# Fitting a Small Binder to a Greasy, Charge-Rimmed Surface

## The chemical problem

The target is an HTH crp-type domain-containing protein from *Listeria*, and the binder is a 63-residue miniprotein. The site poses a mixed problem. Its strands display hydrophobic and aromatic side chains, among them the target's F11, I57, W59 and F61, and offer backbone groups that want hydrogen-bonding partners. Nearby helices add charge through the target's E65, K69 and E75. A binder must therefore bury greasy surface, pair with a strand and place its charges with care.

Target sequence: MEDVVQDSIYFVQAGICESSKHGHTMSFIGKHDIVGISDILGNEESFVSVIALTDTIAWRFSKEEVMRKLMYSQEGAFYLYHYMKRMNIKLLEKYTLQTFDTREQLIGILTYLGQLYGEDEPNQMKLPKIFTKQIIANYMGASRQHISRLCKQLEMEGVFEKDEHRFILNKKEIAHV

Starting design: MSERQFRVRVIDEDYDPDRPYLLRIGPATEDGISIATILDDSRDKSTDEVLDEVLAENGLAPR

The predicted pose of the binder on its target:
């Protein structure tokens, strides 16, 4: 369900989705993220497709309704600008991470996902089960085999452990990331 | 062929794609995507009022 003109905006309340293009995962979408907001003025097909990875709860409104509300507010354009700026910063942060070697990229990505979606404990951070090696590989643009090899190396170094189907990060080992 | 082809499957008879309300969207499977409408008994508010609240929660309006 890609490259389709959409007339709705979805405000995610719970769950995790991914946006993708041609099999590459562009971003993850969770609570407080808004699907469709980039195209609020346009009639063009969306650049990416969005797919739920878990059960997802979202409010659905038409683009017209949302745009009308923003136009009624004297500050509406200002709020939309700030939202788009936050999105741009997230993309720049991902781009910056790509300038590091693959080992550092993996550590950075696992830390990021743990901060956004994980269970934060005093000495460790547990990622949701949905973040498999395959999903991480798709996000990094790396092969699953390469990610599996790096995961084994990092596990031996004590950076994280894997309990059945979850990454568990050691906060002492990742504090500098 | 696309690497990620999904079919939408509506499993909730109350689902209406023209209503702006709360949706439960299931993860994609080889059988497609399940979409259901969540009826919120506390929804005495108009769509306009709910949108105001949702915009504020997402940083698009003052809280």

The structures and the effects described here are computed by a prediction model, not measured, and real binding may differ.

In the starting design, binder strand 2 (L22 to I25) runs along the target's T56 to R60, while helix 1 lays V50, L51, V54 and L55 over F11, W59, F61 and K69. Binder D48 and D52 form salt bridges with the target's K69.

## The helix and the C-terminal loop

The first design carries T47H+P62W, on helix 1 and in the C-terminal loop. It is predicted to bind about as well as the starting design, which remains the running best. T47 rests against the target's F61; H47 keeps that contact and adds packing and a hydrogen bond to E65. P62 packs against Y79, whereas W62 makes only marginal contact there. The new polar contact may be offset by what is lost around W62, though the pair cannot be separated.

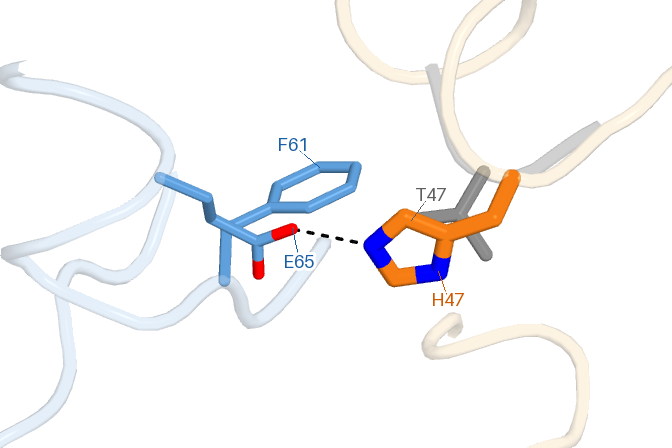
T47H beside the target's F61 and E65, with the old side chain in gray, the new one in orange and the target's residues in blue. Throughout, dashed lines are the polar contacts of just the one model drawn; only those that persist from model to model count as bonds in the text.

The next design combines R19Y, in the loop before strand 2, with N58F, near the end of helix 1. It outperforms the starting design in silico and becomes the running best. R19 touches the target's R60 only lightly, and Y19 makes no lasting contact. N58 packs against F11 alone; F58 also reaches V12, H32 and I34. A larger aromatic side chain plausibly suits this mostly hydrophobic pocket better than a polar amide, but the gain belongs to the pair.

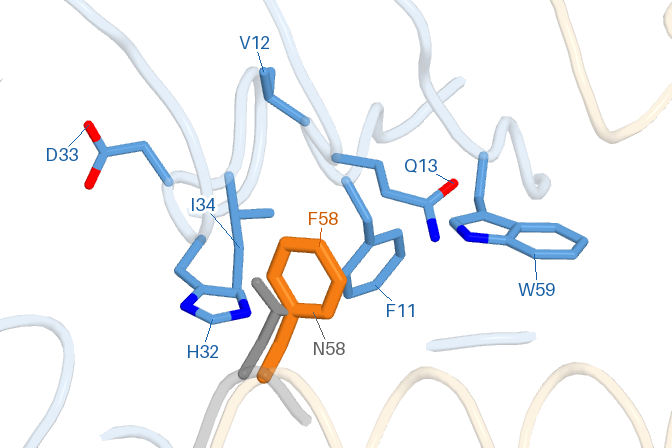
N58F near the target's F11, V12, H32 and I34.

G26A+L60Y follows, with one substitution in the loop after strand 2 and one in the loop after helix 1. The model predicts a further gain, and this design is the new running best. A26 stays at the margin of the target's A52, T54 and D55, much as G26 does. L60 packs against I34 and Y79. Y60 gives up I34 but covers L70, E75, G76 and Y79, with hydrogen bonds to S73 and to the backbone of G76. Tyrosine can offer both an aromatic face and a polar group, which probably suits this mixed surface. The binder also shifts, bringing F6 against Y10 and V35, so the gain cannot be pinned on one residue.

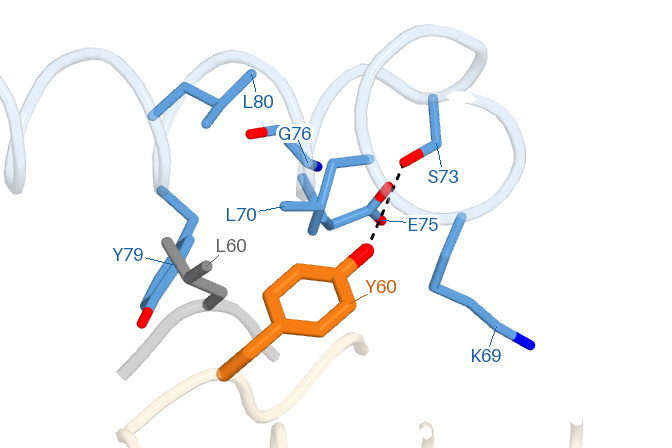
L60Y among the target's L70, S73, E75, G76 and Y79.

D52E+G59A tests a longer acid on helix 1 and a small methyl group just beyond it. This design underperforms the running best in silico and is set aside. E52 keeps the salt bridge that D52 makes with the target's K69 and gains contact with Y79, but it also brings its negative charge close to E75. A59 packs against Y79, where G59 has only slight contact. Repulsion between the two acids may contribute to the loss. The pose also shifts, and F6 loses Y10 and V35.

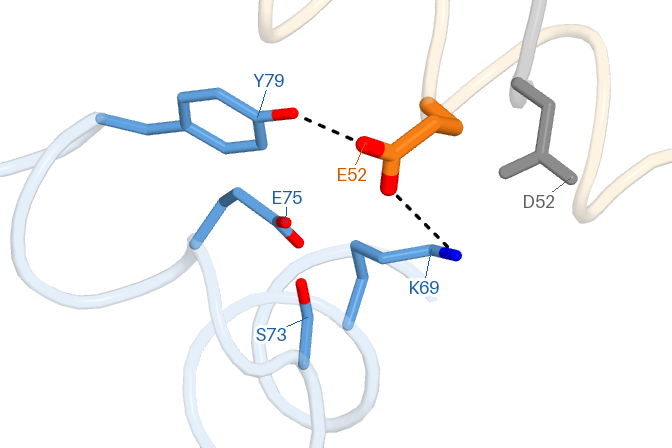
D52E between the target's K69, E75 and Y79.

## Strand 3 and the end of the helix

M1H+L39E changes the binder's first residue and a strand 3 position. A large loss is predicted, so the running best stands. Neither M1 nor H1 has a lasting target contact. L39 packs against the target's I57, while E39 makes no steady contact at all. Replacing a hydrophobic side chain with a charged one beside isoleucine is a likely cause, though F6 also loses its contacts with Y10 and V35.

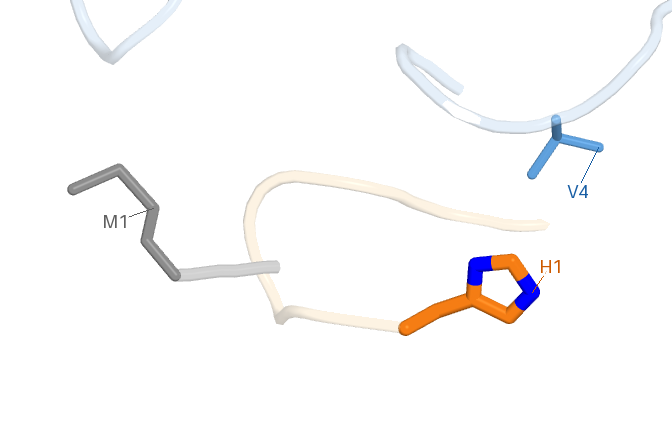
M1H near the target's V4, with the old binder laid onto the new pose.

S46T+F58N alters a loop residue and returns position 58 to asparagine. By the model, this design is about as likely to bind as the running best, which is kept. Position 46 has no steady contact with either side chain. F58 packs against the target's F11, V12, H32 and I34; N58 replaces that packing with a hydrogen bond to the backbone of H32. The binder's backbone at 58 still bonds to Y79. The polar contact may compensate for the lost packing, so phenylalanine looks helpful here rather than essential.

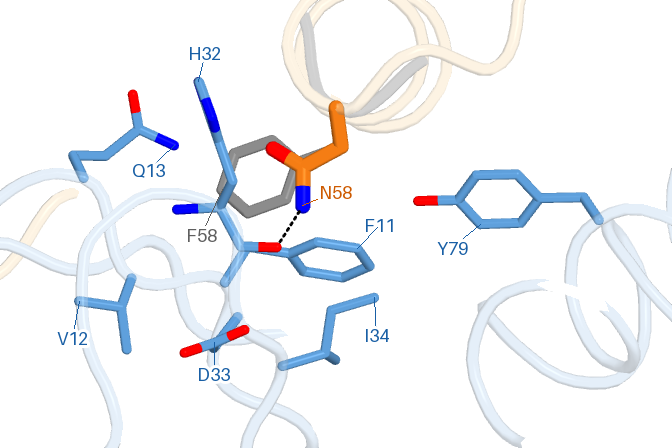
F58N near the target's F11, V12, H32, I34 and Y79.

L39M+F58I keeps both positions hydrophobic. Its predicted binding is level with that of the running best, which does not change. M39 still packs against the target's I57. I58 retains F11, H32 and I34 and gains packing against Y79, but loses V12 and the backbone hydrogen bond to Y79. Preserved hydrophobic character probably explains why so little changes.

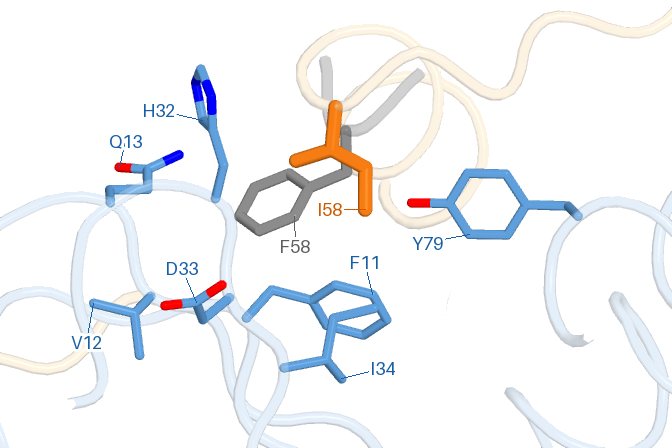
F58I near the target's F11, V12, H32, I34 and Y79.

## The R60 loop and the helix face

P17K+I33M changes two loop residues. No real change in binding is predicted, and the running best carries on. P17 bonds to the target's R60 through its backbone, and so does K17. Position 33 has no steady contact before or after. Since position 17 acts through its backbone, its side chain may matter little, even when it carries a positive charge.

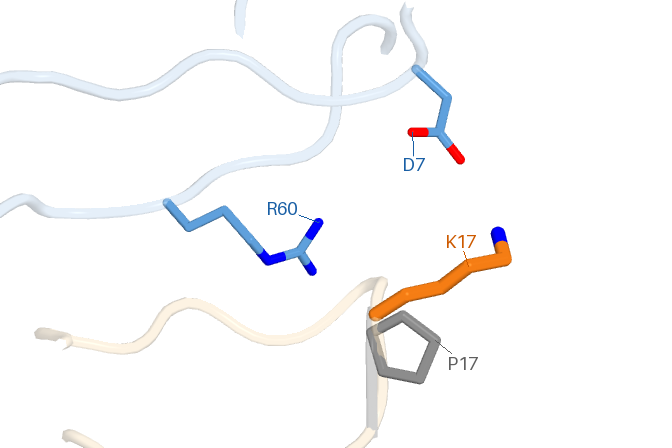
P17K near the target's D7 and R60.

L51M+E57D makes two conservative changes on helix 1. The design matches the running best in silico without displacing it. L51 packs against the target's F11, F61, E65, V66 and K69, and M51 keeps all but F11. E57 packs against Q13 and hydrogen-bonds to it; the shorter D57 only grazes Q13 and H32. Methionine is also hydrophobic and flexible, which may be why this face tolerates it.

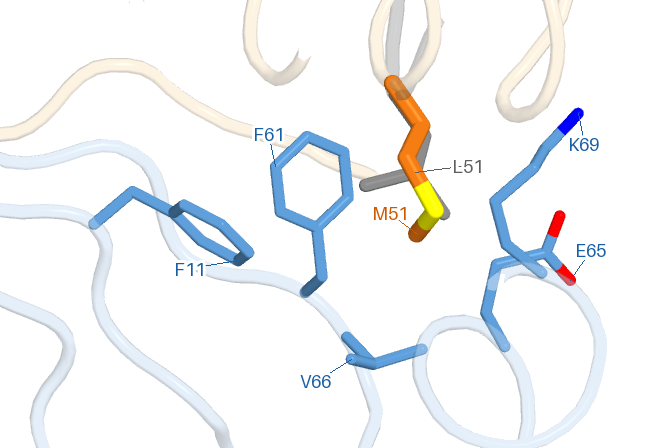
L51M against the target's F11, F61, E65, V66 and K69.

## Strand 2 and its neighboring loops

Q5Y+I25H pairs a change in the N-terminal loop with one in strand 2. It is far less likely to bind than the running best, by the model, and is dropped. Q5 packs against the target's S46 and hydrogen-bonds to it, while Y5 has only weak contact with E2 and V50. I25 packs against Y10 and T56 and pairs with T56 backbone to backbone; H25 has no steady contact. Losing both hydrophobic packing and strand pairing at 25 is a probable cause, but position 5 changes too and the pose shifts.

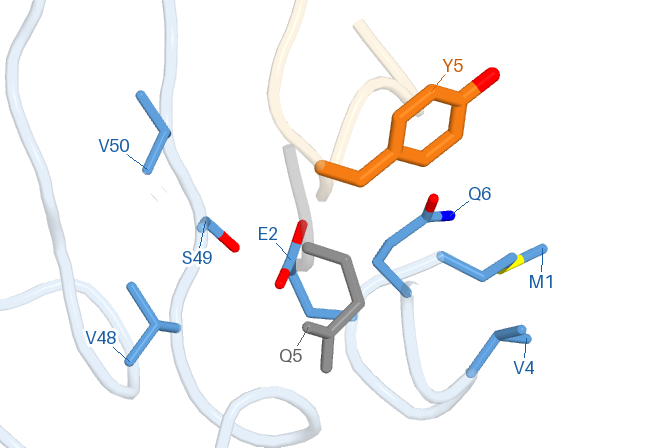
Q5Y near the target's E2, V4, S49 and V50.

Y15Q+I25Y tries another side chain at 25, along with a change in the loop before strand 2. Again the model predicts a large loss, and the running best survives. Y15 packs against the target's R60 and hydrogen-bonds to it; Q15 has only slight contact. Y25 keeps the backbone pairing with T56 but not the packing against Y10 and T56. Tyrosine may simply be too large for this position, although the change at 15 and a shifted pose cloud the reading.

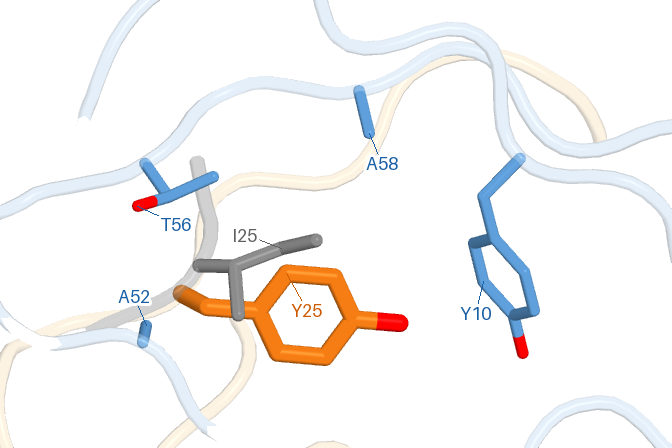
I25Y near the target's Y10, A52, T56 and A58.

## The helix core and the W59 loop

L51F+F58I puts a larger aromatic at the center of helix 1 and isoleucine near its end. This design is predicted to weaken binding relative to the running best, which holds its place. F51 touches the same target residues as L51: F11, F61, E65, V66 and K69. I58 keeps F11 and H32, picks up packing against Y79, and loses V12, I34 and the backbone bond to Y79. D48 also loses its salt bridge with K69. Because F58I costs little beside L39M, the bulk of F51 is a suspect, but not a proven one.

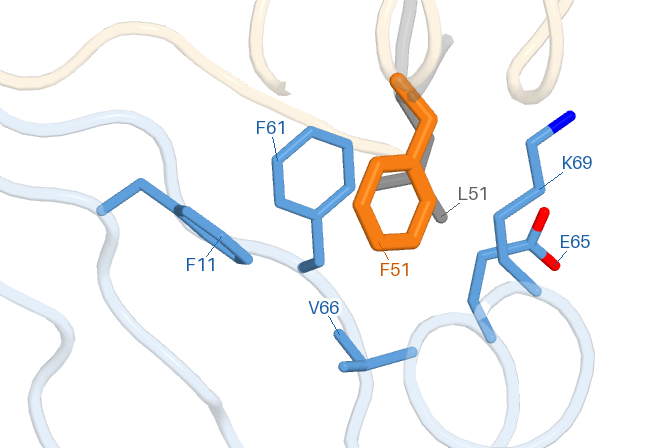
L51F against the target's F11, F61, E65, V66 and K69.

I11T+S42P changes two binder loops. The model predicts a gain, and this design becomes the running best. Position 11 has no steady target contact with either residue. S42 and P42 both pack against the target's W59, while P20 loses W59 and R24 loses I57. The contacts do not explain the improvement. Proline's rigidity might steady the loop, but that is only a guess.

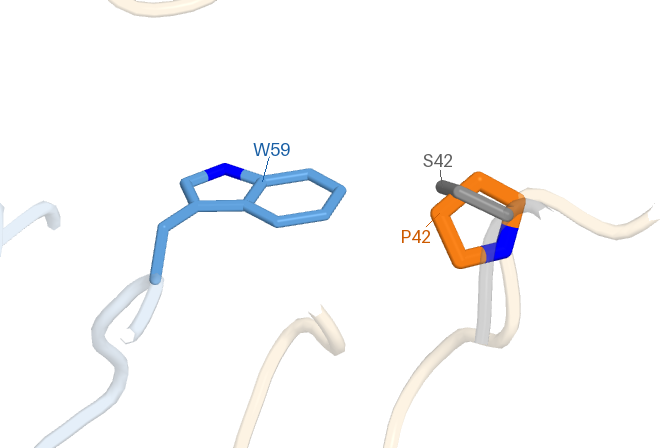
S42P beside the target's W59.

## The N-terminal loop and the strand edge

F6L+P20A trims two hydrophobic loop residues. The outcome is a predicted tie, leaving the running best as it was. F6 packs against the target's Y10, V35, V50, I51 and A52; L6 loses only V35. A20 keeps P20's contact with F61. Leucine is still hydrophobic, which plausibly preserves most of what this pocket needs.

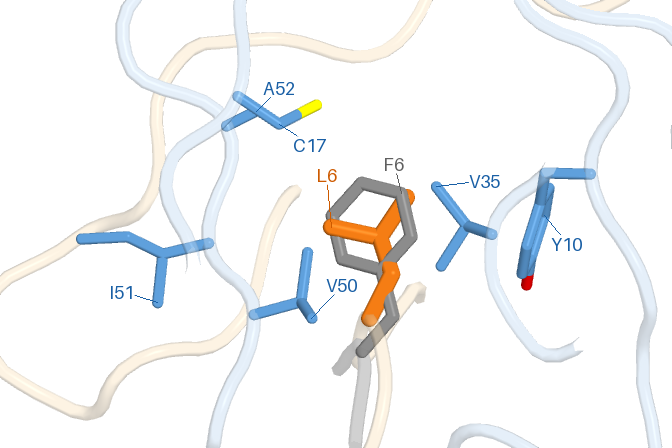
F6L among the target's Y10, V35, V50, I51 and A52.

F6Y+Y15E adds a hydroxyl group at 6 and a negative charge at 15. The design underperforms the running best in silico and goes no further. Y6 holds on to I51 and gains V5, including a backbone pairing, but loses Y10, V35, V50 and A52. E15 exchanges Y15's hydrogen bond to the target's R60 for a salt bridge. That attraction evidently does not rescue the design; tyrosine's added polarity may fit the greasy pocket poorly.

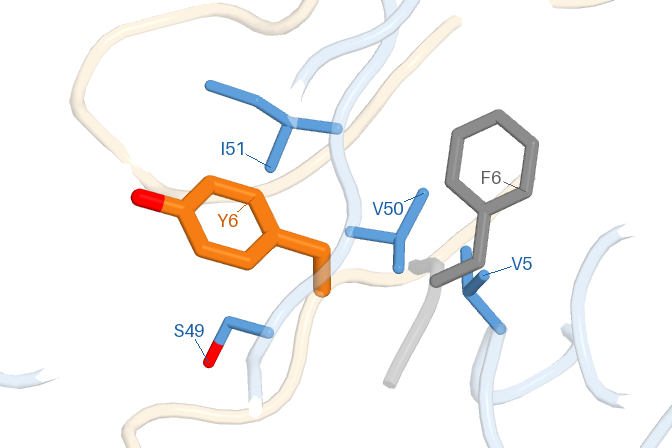
F6Y near the target's V5, V50 and I51, with the old binder laid onto the new pose.

L22K+I25K places two lysines on strand 2. A large predicted loss results, and the running best remains. L22 packs against the target's I57, A58 and W59, and I25 against Y10 and T56, with a backbone pairing to T56. Neither lysine makes steady contact, and the pose shifts. Positive charges are poor substitutes for hydrophobic side chains on such a surface, a likely reason for the drop, though the two changes are not separated.

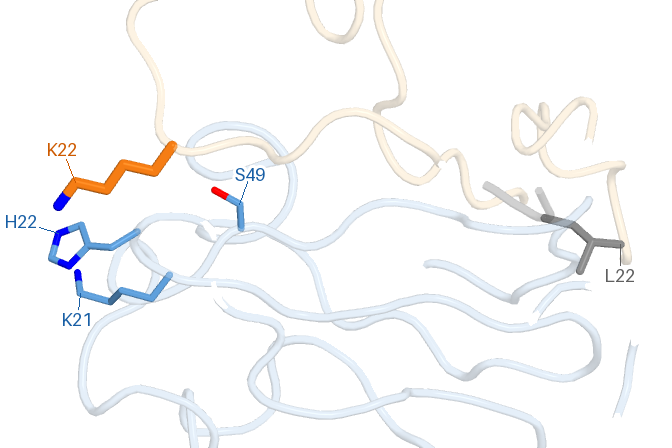
L22K near the target's K21, H22 and S49, with the old binder laid onto the new pose.

The overall best is therefore the design that introduced I11T+S42P, which also carries R19Y, N58F, G26A and L60Y. It is predicted to bind far better than the starting design.

Final design: MSERQFRVRVTDEDYDPDYPYLLRIAPATEDGISIATILDDPRDKSTDEVLDEVLAEFGYAPR

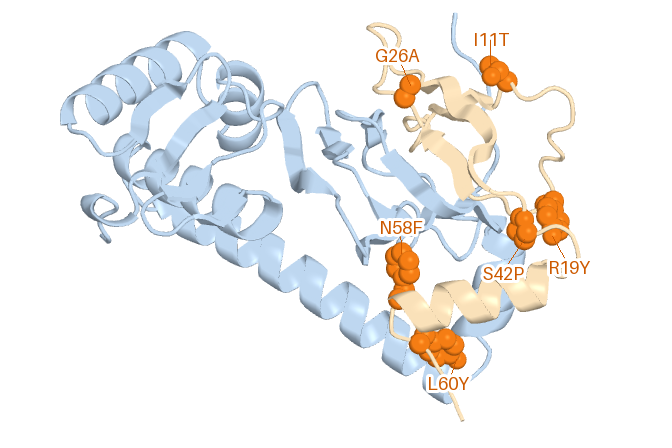
The whole final complex, with the target in pale blue, the binder in pale orange and the side chains that differ from the start as orange spheres.

## What this target wants from a binder

The predictions favor a hydrophobic strand 2 and strand 3. Leucine at 22 and isoleucine at 25 face the target's Y10, T56, I57, A58 and W59, and every design that replaces I25 falls far behind, though always with a second change. At 39, leucine and methionine serve, while glutamate accompanies a large loss.

On helix 1, position 51 favors a flexible hydrophobic side chain; phenylalanine is doubtful. V50 and V54 cover W59 and F61 but are never varied. D48 and D52 suit K69, and a longer acid at 52 risks approaching E75. Position 58 is forgiving: phenylalanine fills the pocket, yet asparagine and isoleucine can also hold their own.

In the loops, position 6 favors phenylalanine or leucine over tyrosine, and tyrosine at 60 matches the mixed surface around S73, G76 and Y79. Proline at 42 is worth keeping, although its separate contribution is unknown. Position 17 tolerates change, probably because its backbone makes the contact. Above all, the predictions advise against putting charged or polar side chains where the target offers greasy strands, and against assuming that a new salt bridge will repay lost packing.